Client: What are the two sequences?

Consultant: The target, a STAS/SEC14 domain-containing protein from Verrucomicrobiales, is: MGLEDLRATAAAVAEDPGWSPDLHGLVDFSKAKLDLTANDVLRLALLMRRDGYRTNGWLAFAVGDTAAYGLVRMLSHWSRTTDRSRIFSGREEAERWLNGHVGHVPPGFGSGFNAVYETPIRNAG

The starting minibinder is: MKNKFLSKRDIEKAEKSLEDSGFHLVIKKIKRKEVDGKEQELDDGNYIDTENLIKFLKKLKKQ

Predicted complex (target, then binder):
Amino acid sequence: MGLEDLRATAAAVAEDPGWSPDLHGLVDFSKAKLDLTANDVLRLALLMRRDGYRTNGWLAFAVGDTAAYGLVRMLSHWSRTTDRSRIFSGREEAERWLNGHVGHVPPGFGSGFNAVYETPIRNAG
Amino acid sequence: MKNKFLSKRDIEKAEKSLEDSGFHLVIKKIKRKEVDGKEQELDDGNYIDTENLIKFLKKLKKQ
């Protein structure tokens, strides 16, 4: 799964009749192979910042290994979503975190339980 | 209008990626409601997921 797969999928989401900037997102990469360079991640991050693609809600990511974790961490950094996103080792944890935030705005000043739900990937042990 | 993001190539590529890659997506639409003078988000159950997005893409292909 490379840049064009993800770009086309993002475009499909943006065209779905149910899309709006007020959505929360769960993106599960835990069973996917990400074939992305750092430049690919930057281009995806810039896409995520564009009108029509940008969301204001919570973002939960699930990753299956350390390489995917690094790519998604760069993505959240360059898309400027680190204050409202978390990266998990499995979809179930990501879903639980996201469901626990439904009904809350992303934190402006010190009101979240962000670190409690995040589980780092430990493959280089 | 911002509803022209998709070419036929994009539709086909997105559909294949959602079906084949082990990639899974859930996007939740949250209804907003005022509570105690401040706006809050409520889970109303509406969402985009991999299954309904694939159905949407298949519908577009028939046009």

Client: Where do they meet?

Consultant: The binder's first strand pairs with the target strand running from His24 to Asp28, while its two helices lie against the target's N-terminal helix and the following loop. All structures and outcomes here are computed from modeled complexes, not measured.

Client: What does the first trial show, with binder mutations His24→Ser and Lys28→Ala?

Consultant: The pair is predicted to be beneficial and becomes the running best. Both first-strand positions keep their backbone pairing as the binder shifts. Ser24 gives up histidine's packing but still hydrogen-bonds to target Arg91, and Ala28 loses a bond to target Asn99. Small side chains seem sufficient here.

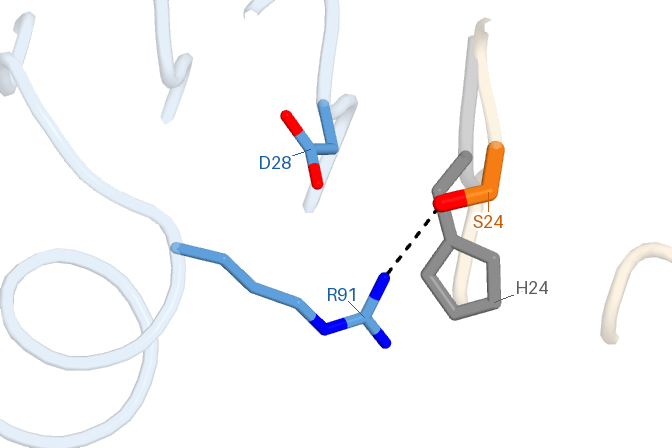
His24→Ser by target Asp28 and Arg91, with the old side chain gray, the new orange and target residues blue. Dashes in these pictures mark polar contacts in a single prediction; the discussion ignores those that don't recur across predictions.

Client: And Lys13→Phe with Arg32→Trp?

Consultant: That ranks lower. In the first helix, phenylalanine loses lysine's salt bridge to target Asp5 and its contact with target Ala8. Loop residue 32, previously without a steady partner, only grazes target Val102. An aromatic ring may suit the acidic patch poorly.

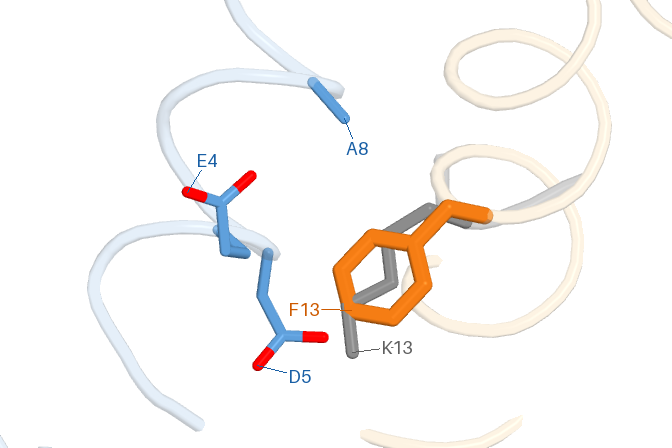
Lys13→Phe near target Glu4, Asp5 and Ala8.

Client: What about Ser17→Thr and Ile27→Phe?

Consultant: Computed binding goes up, making this the running best. The pose adjusts, and Thr17 in the first helix packs against target Met1 and Asp5, without serine's hydrogen bond. On the strand, Phe27 keeps target Val13, Trp19 and Leu23 and adds Gly25. Fuller nonpolar packing plausibly helps, though neither mutation can be credited alone.

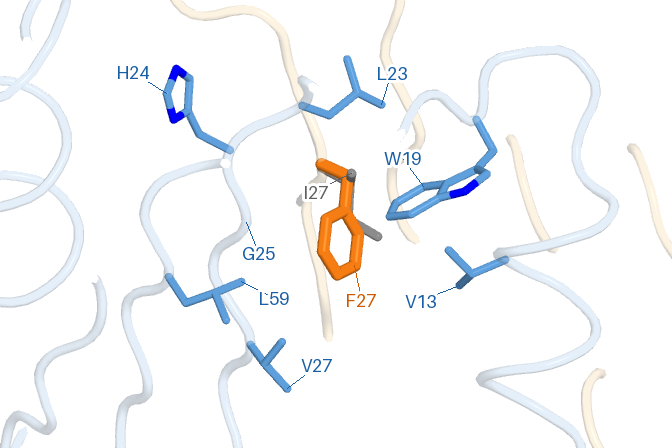
Ile27→Phe among target Val13, Trp19, Leu23 and Gly25.

Client: How do Lys13→His and Phe23→Tyr fare?

Consultant: They are computed to be unfavorable. His13 replaces the salt bridge to target Asp5 with a hydrogen bond, while Tyr23, in the loop before the strand, adds target Leu6. Contacts increase overall, so the cost may be the lost charge or a hydroxyl in nonpolar surroundings.

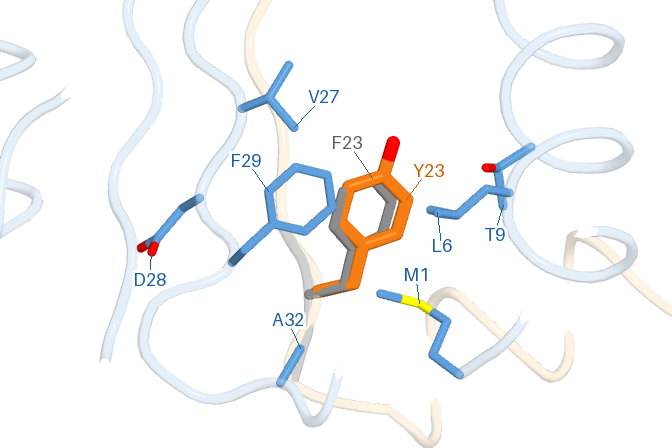
Phe23→Tyr near target Met1, Leu6, Thr9, Val27 and Phe29.

Client: Ser21→Thr with Ala28→Lys?

Consultant: This is predicted to be neutral, so the running best stands. Loop residue Thr21 sits more firmly on target Met1, and Lys28 regains target Asn99, but binder Phe23 loses target Thr9. The restored hydrogen bond brings no evident benefit.

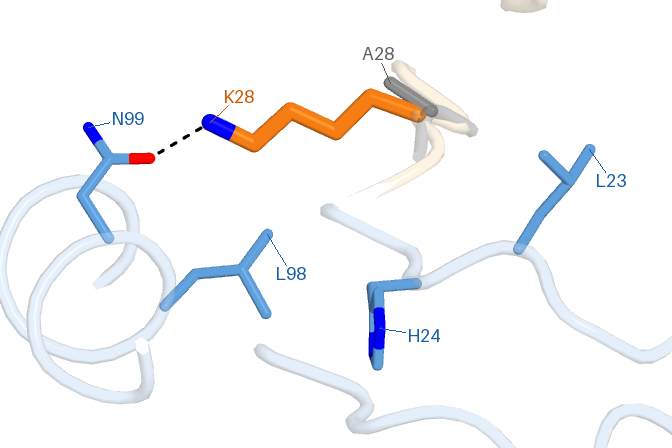
Ala28→Lys near target His24 and Asn99.

Client: What happens with Phe27→Leu and Arg32→Lys?

Consultant: The ranking barely moves. Leu27 holds the same hydrophobic target residues but misses Gly25. Arg32 by now reaches target Val102, Gly103, Val116 and Tyr117, and lysine keeps only the first two. Position 27 apparently needs no ring.

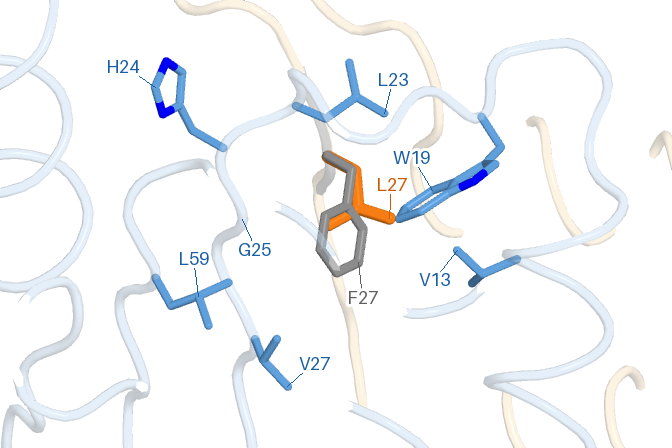
Phe27→Leu among target Val13, Trp19, Leu23 and Gly25.

Client: And Asp10→Lys with Leu53→Gln?

Consultant: They are predicted to be strongly deleterious, and no reliable complex emerges. Asp10, in the first helix, forms a salt bridge with target Arg7, which lysine could repel. Leu53, in the second, covers target Ala12, Val13 and Asp16, where glutamine would bury a polar group. Either could be responsible.

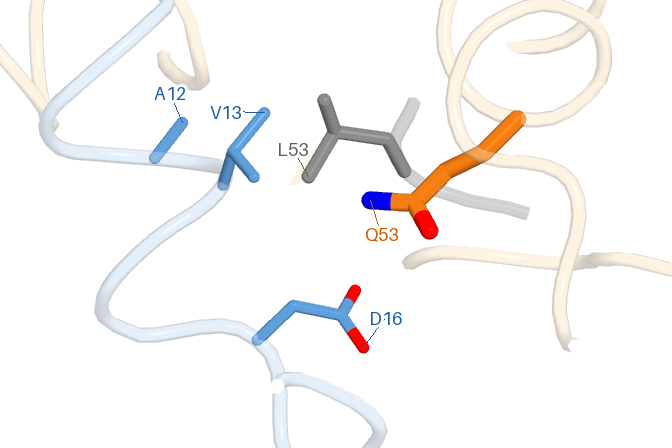
Leu53→Gln laid onto the earlier pose, by target Ala12, Val13 and Asp16.

Client: How about Lys13→Leu and Ile48→Leu?

Consultant: Computed binding is essentially unchanged. Leu13 retains lysine's packing without the salt bridge, so that charge looks dispensable. In the second strand, Leu48 trades target Gly18 and Trp19 for Val13, which binder Phe27 stops touching.

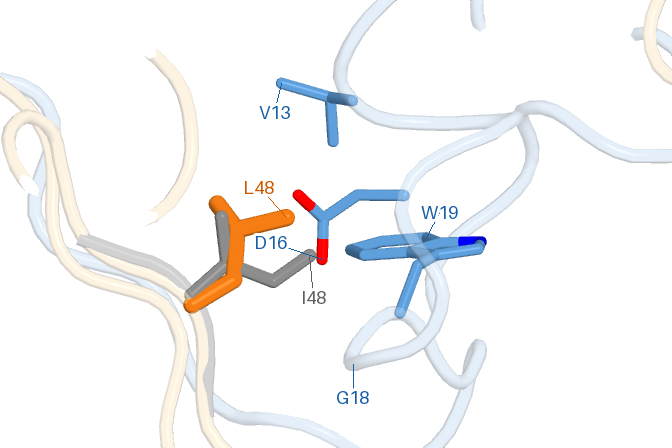
Ile48→Leu near target Val13, Asp16, Gly18 and Trp19.

Client: Leu6→Phe with Phe56→Ile?

Consultant: This ranks far lower, with no dependable placement of the binder. In the running best, loop residue Leu6 rests on target Ala11, Ala12 and Glu15, and second-helix Phe56 on target Glu15, Asp16 and Pro17. Both replacements are hydrophobic, so shape may be the problem.

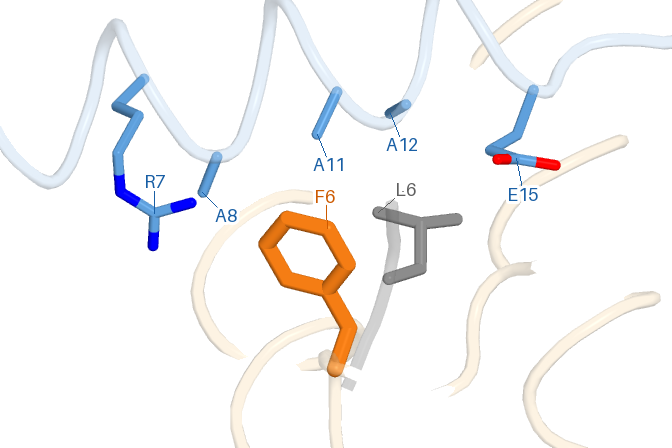
Leu6→Phe laid onto the earlier pose, by target Ala11, Ala12 and Glu15.

Client: What do Lys2→Ser and Lys33→Ala do?

Consultant: They are predicted to be neutral. These loop lysines only brush target Glu15 and Tyr117, respectively, and their replacements make no lasting contact. Both positions seem peripheral.

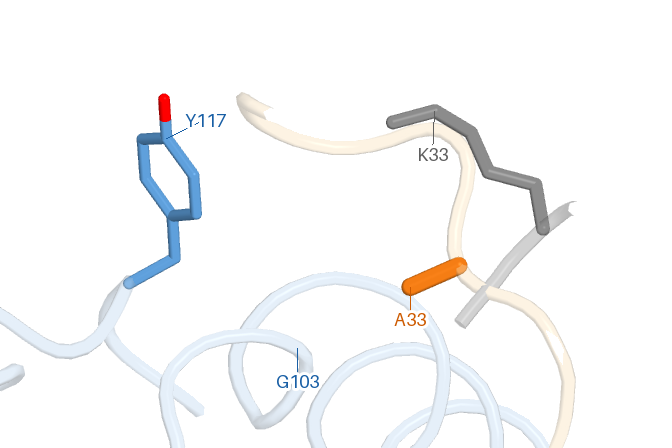
Lys33→Ala near target Gly103 and Tyr117.

Client: And Leu25→Asn with Arg32→Met?

Consultant: Computed binding drops sharply, and the model finds no trustworthy arrangement. Strand residue Leu25 lies only lightly against target Thr9, Val13 and Leu26, so contacts explain little. Asparagine might disturb the strand or the binder's core, though changing Arg32's packing around target Val102 could also contribute.

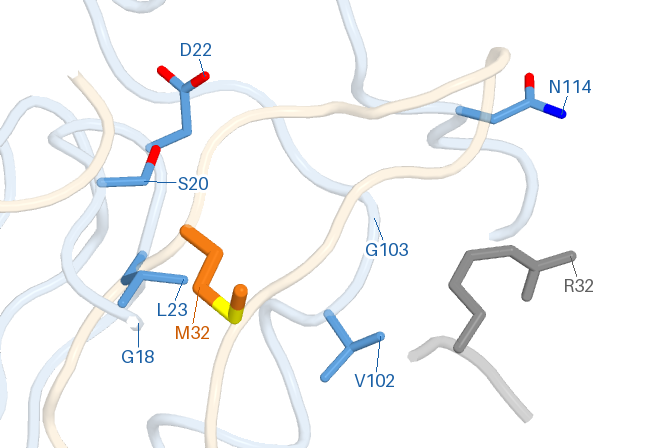
Arg32→Met laid onto the earlier pose, near target Asp22, Val102 and Gly103.

Client: What about Lys4→Tyr and Phe5→Val?

Consultant: They rank about level with the running best. Both N-terminal loop positions lose backbone hydrogen bonds to target Glu15, and Val5 also gives up packing on target Ala14 and Glu15. This end of the binder appears to contribute little.

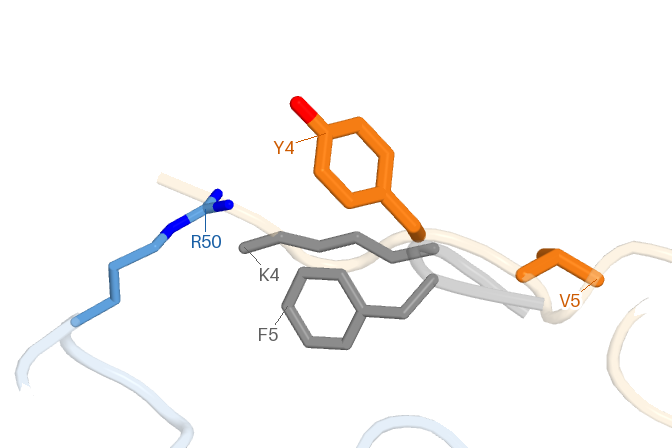
Lys4→Tyr and Phe5→Val, with the old binder laid onto the new pose and target Arg50 drawn.

Client: Val26→Thr with Ala28→Val?

Consultant: The prediction is neutral. Despite a shifted pose, these strand positions still pair with target Leu26 and His24. Those bonds use the backbone, which probably explains the tolerance.

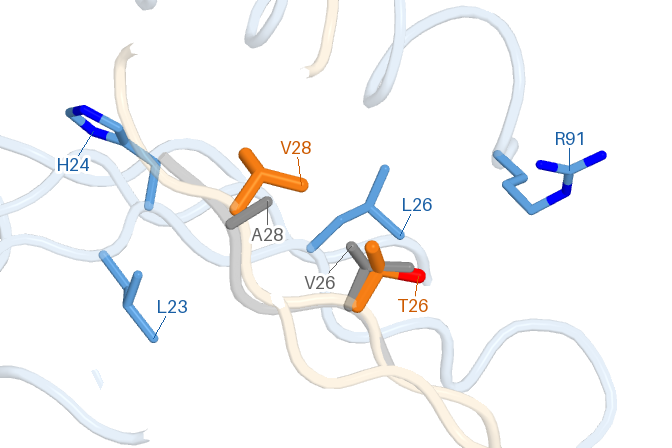
Val26→Thr and Ala28→Val near target His24 and Leu26.

Client: How do Gln40→Ile and Leu57→Phe compare?

Consultant: They are computed to be highly unfavorable. Loop position 40 has no steady target contact either way. Second-helix Phe57 still touches target Ala12, but binder Leu18, Leu53 and Phe56 lose target Thr9, Ala12 and Glu15, respectively. The larger ring may pry its neighbors away.

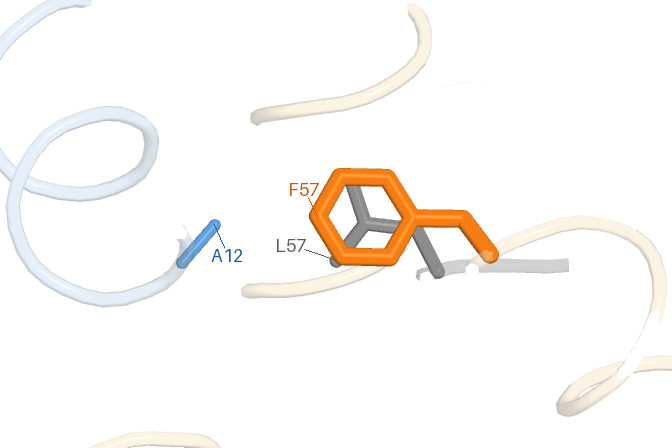
Leu57→Phe beside target Ala12.

Client: And Asp10→Gly with Ile30→Leu?

Consultant: Computed binding holds steady. Gly10 forfeits the salt bridge to target Arg7 and just skims target Ala8. Loop residue Leu30 keeps target His24 and Leu98 but loses Val102. Neither lost interaction looks essential.

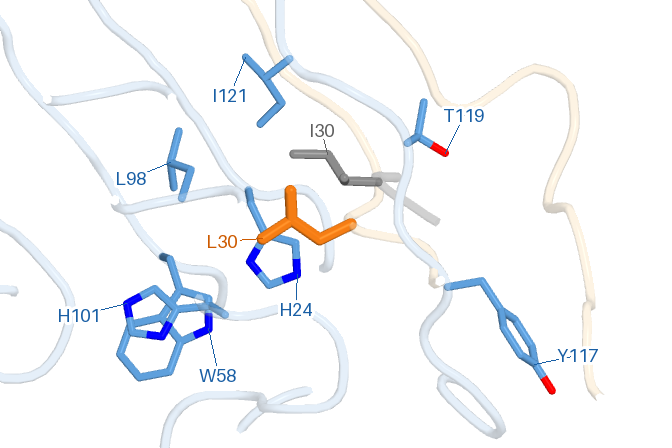
Ile30→Leu near target His24 and Leu98.

Client: What comes of Leu6→Trp and Phe56→Tyr?

Consultant: The design ranks lower. The binder shifts, and both positions lose target Glu15, though Trp6 keeps target Ala11 and Ala12, and Tyr56 keeps target Asp16 and Pro17. Bulkier rings may fit this part of the helix poorly.

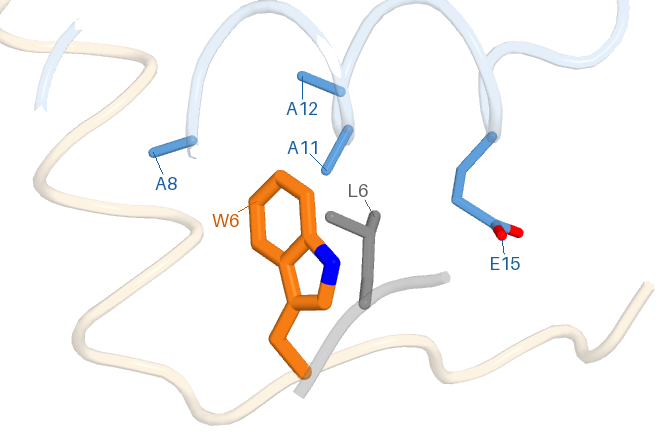
Leu6→Trp near target Ala11, Ala12 and Glu15.

Client: Asp10→Val with Phe23→Leu?

Consultant: This is predicted to be beneficial and becomes the running best. Val10 exchanges the salt bridge with target Arg7 for packing on target Ala8. Binder Leu23 keeps target Met1 and Phe29 but releases Thr9 and Val27. The pose shifts, and binder Leu6 leaves target Ala12. A new nonpolar contact and a smaller loop residue may seat the binder better, but their effects cannot be separated.

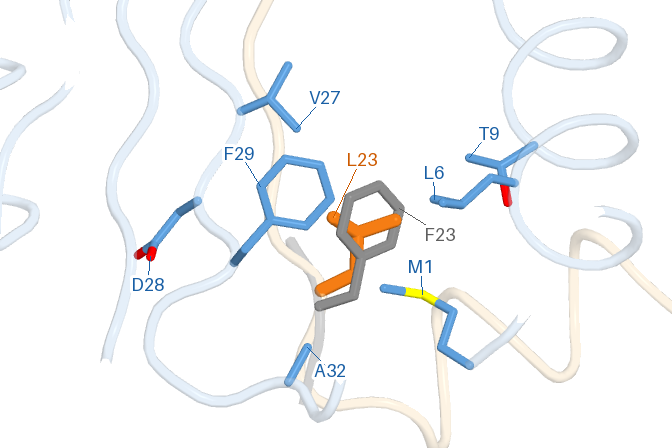
Phe23→Leu near target Met1, Thr9, Val27 and Phe29.

Client: Which design is best overall?

Consultant: That one, which ranks far above the start and has a confidently predicted interface. It carries Asp10→Val, Ser17→Thr, Phe23→Leu, His24→Ser, Ile27→Phe and Lys28→Ala: MKNKFLSKRVIEKAEKTLEDSGLSLVFAKIKRKEVDGKEQELDDGNYIDTENLIKFLKKLKKQ

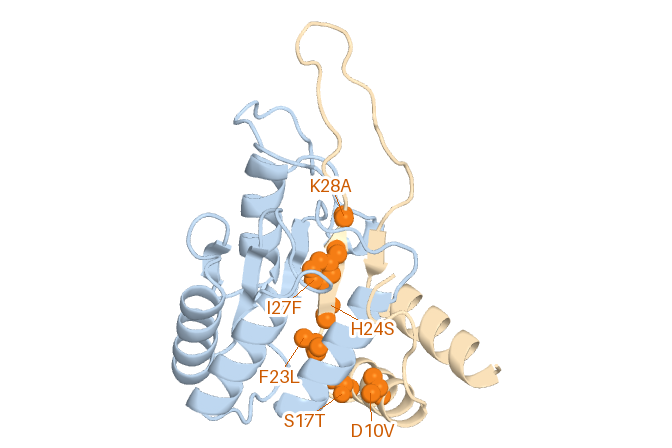
The final complex, with the target pale blue, the binder pale orange and side chains differing from the start as orange spheres.

Client: So what does this target want from a binder?

Consultant: The predictions favor backbone pairing through binder positions 24, 26 and 28, where small side chains suffice, and phenylalanine or leucine at 27 against target Val13, Trp19 and Leu23. Along the target helix, they favor keeping binder Leu6, Leu53, Phe56 and Leu57, with Val10, Thr17 and either lysine or leucine at 13. Leucine suits binder position 23, and Ile48 and Ile30 cover the target's Trp19 loop and Val102, respectively. Packing appears to matter more than salt bridges.

They disfavor rings at binder positions 6, 13 and 57, polar replacements for Leu25 or Leu53, and lysine at 10. Since the mutations come in pairs, each of those warnings remains an inference.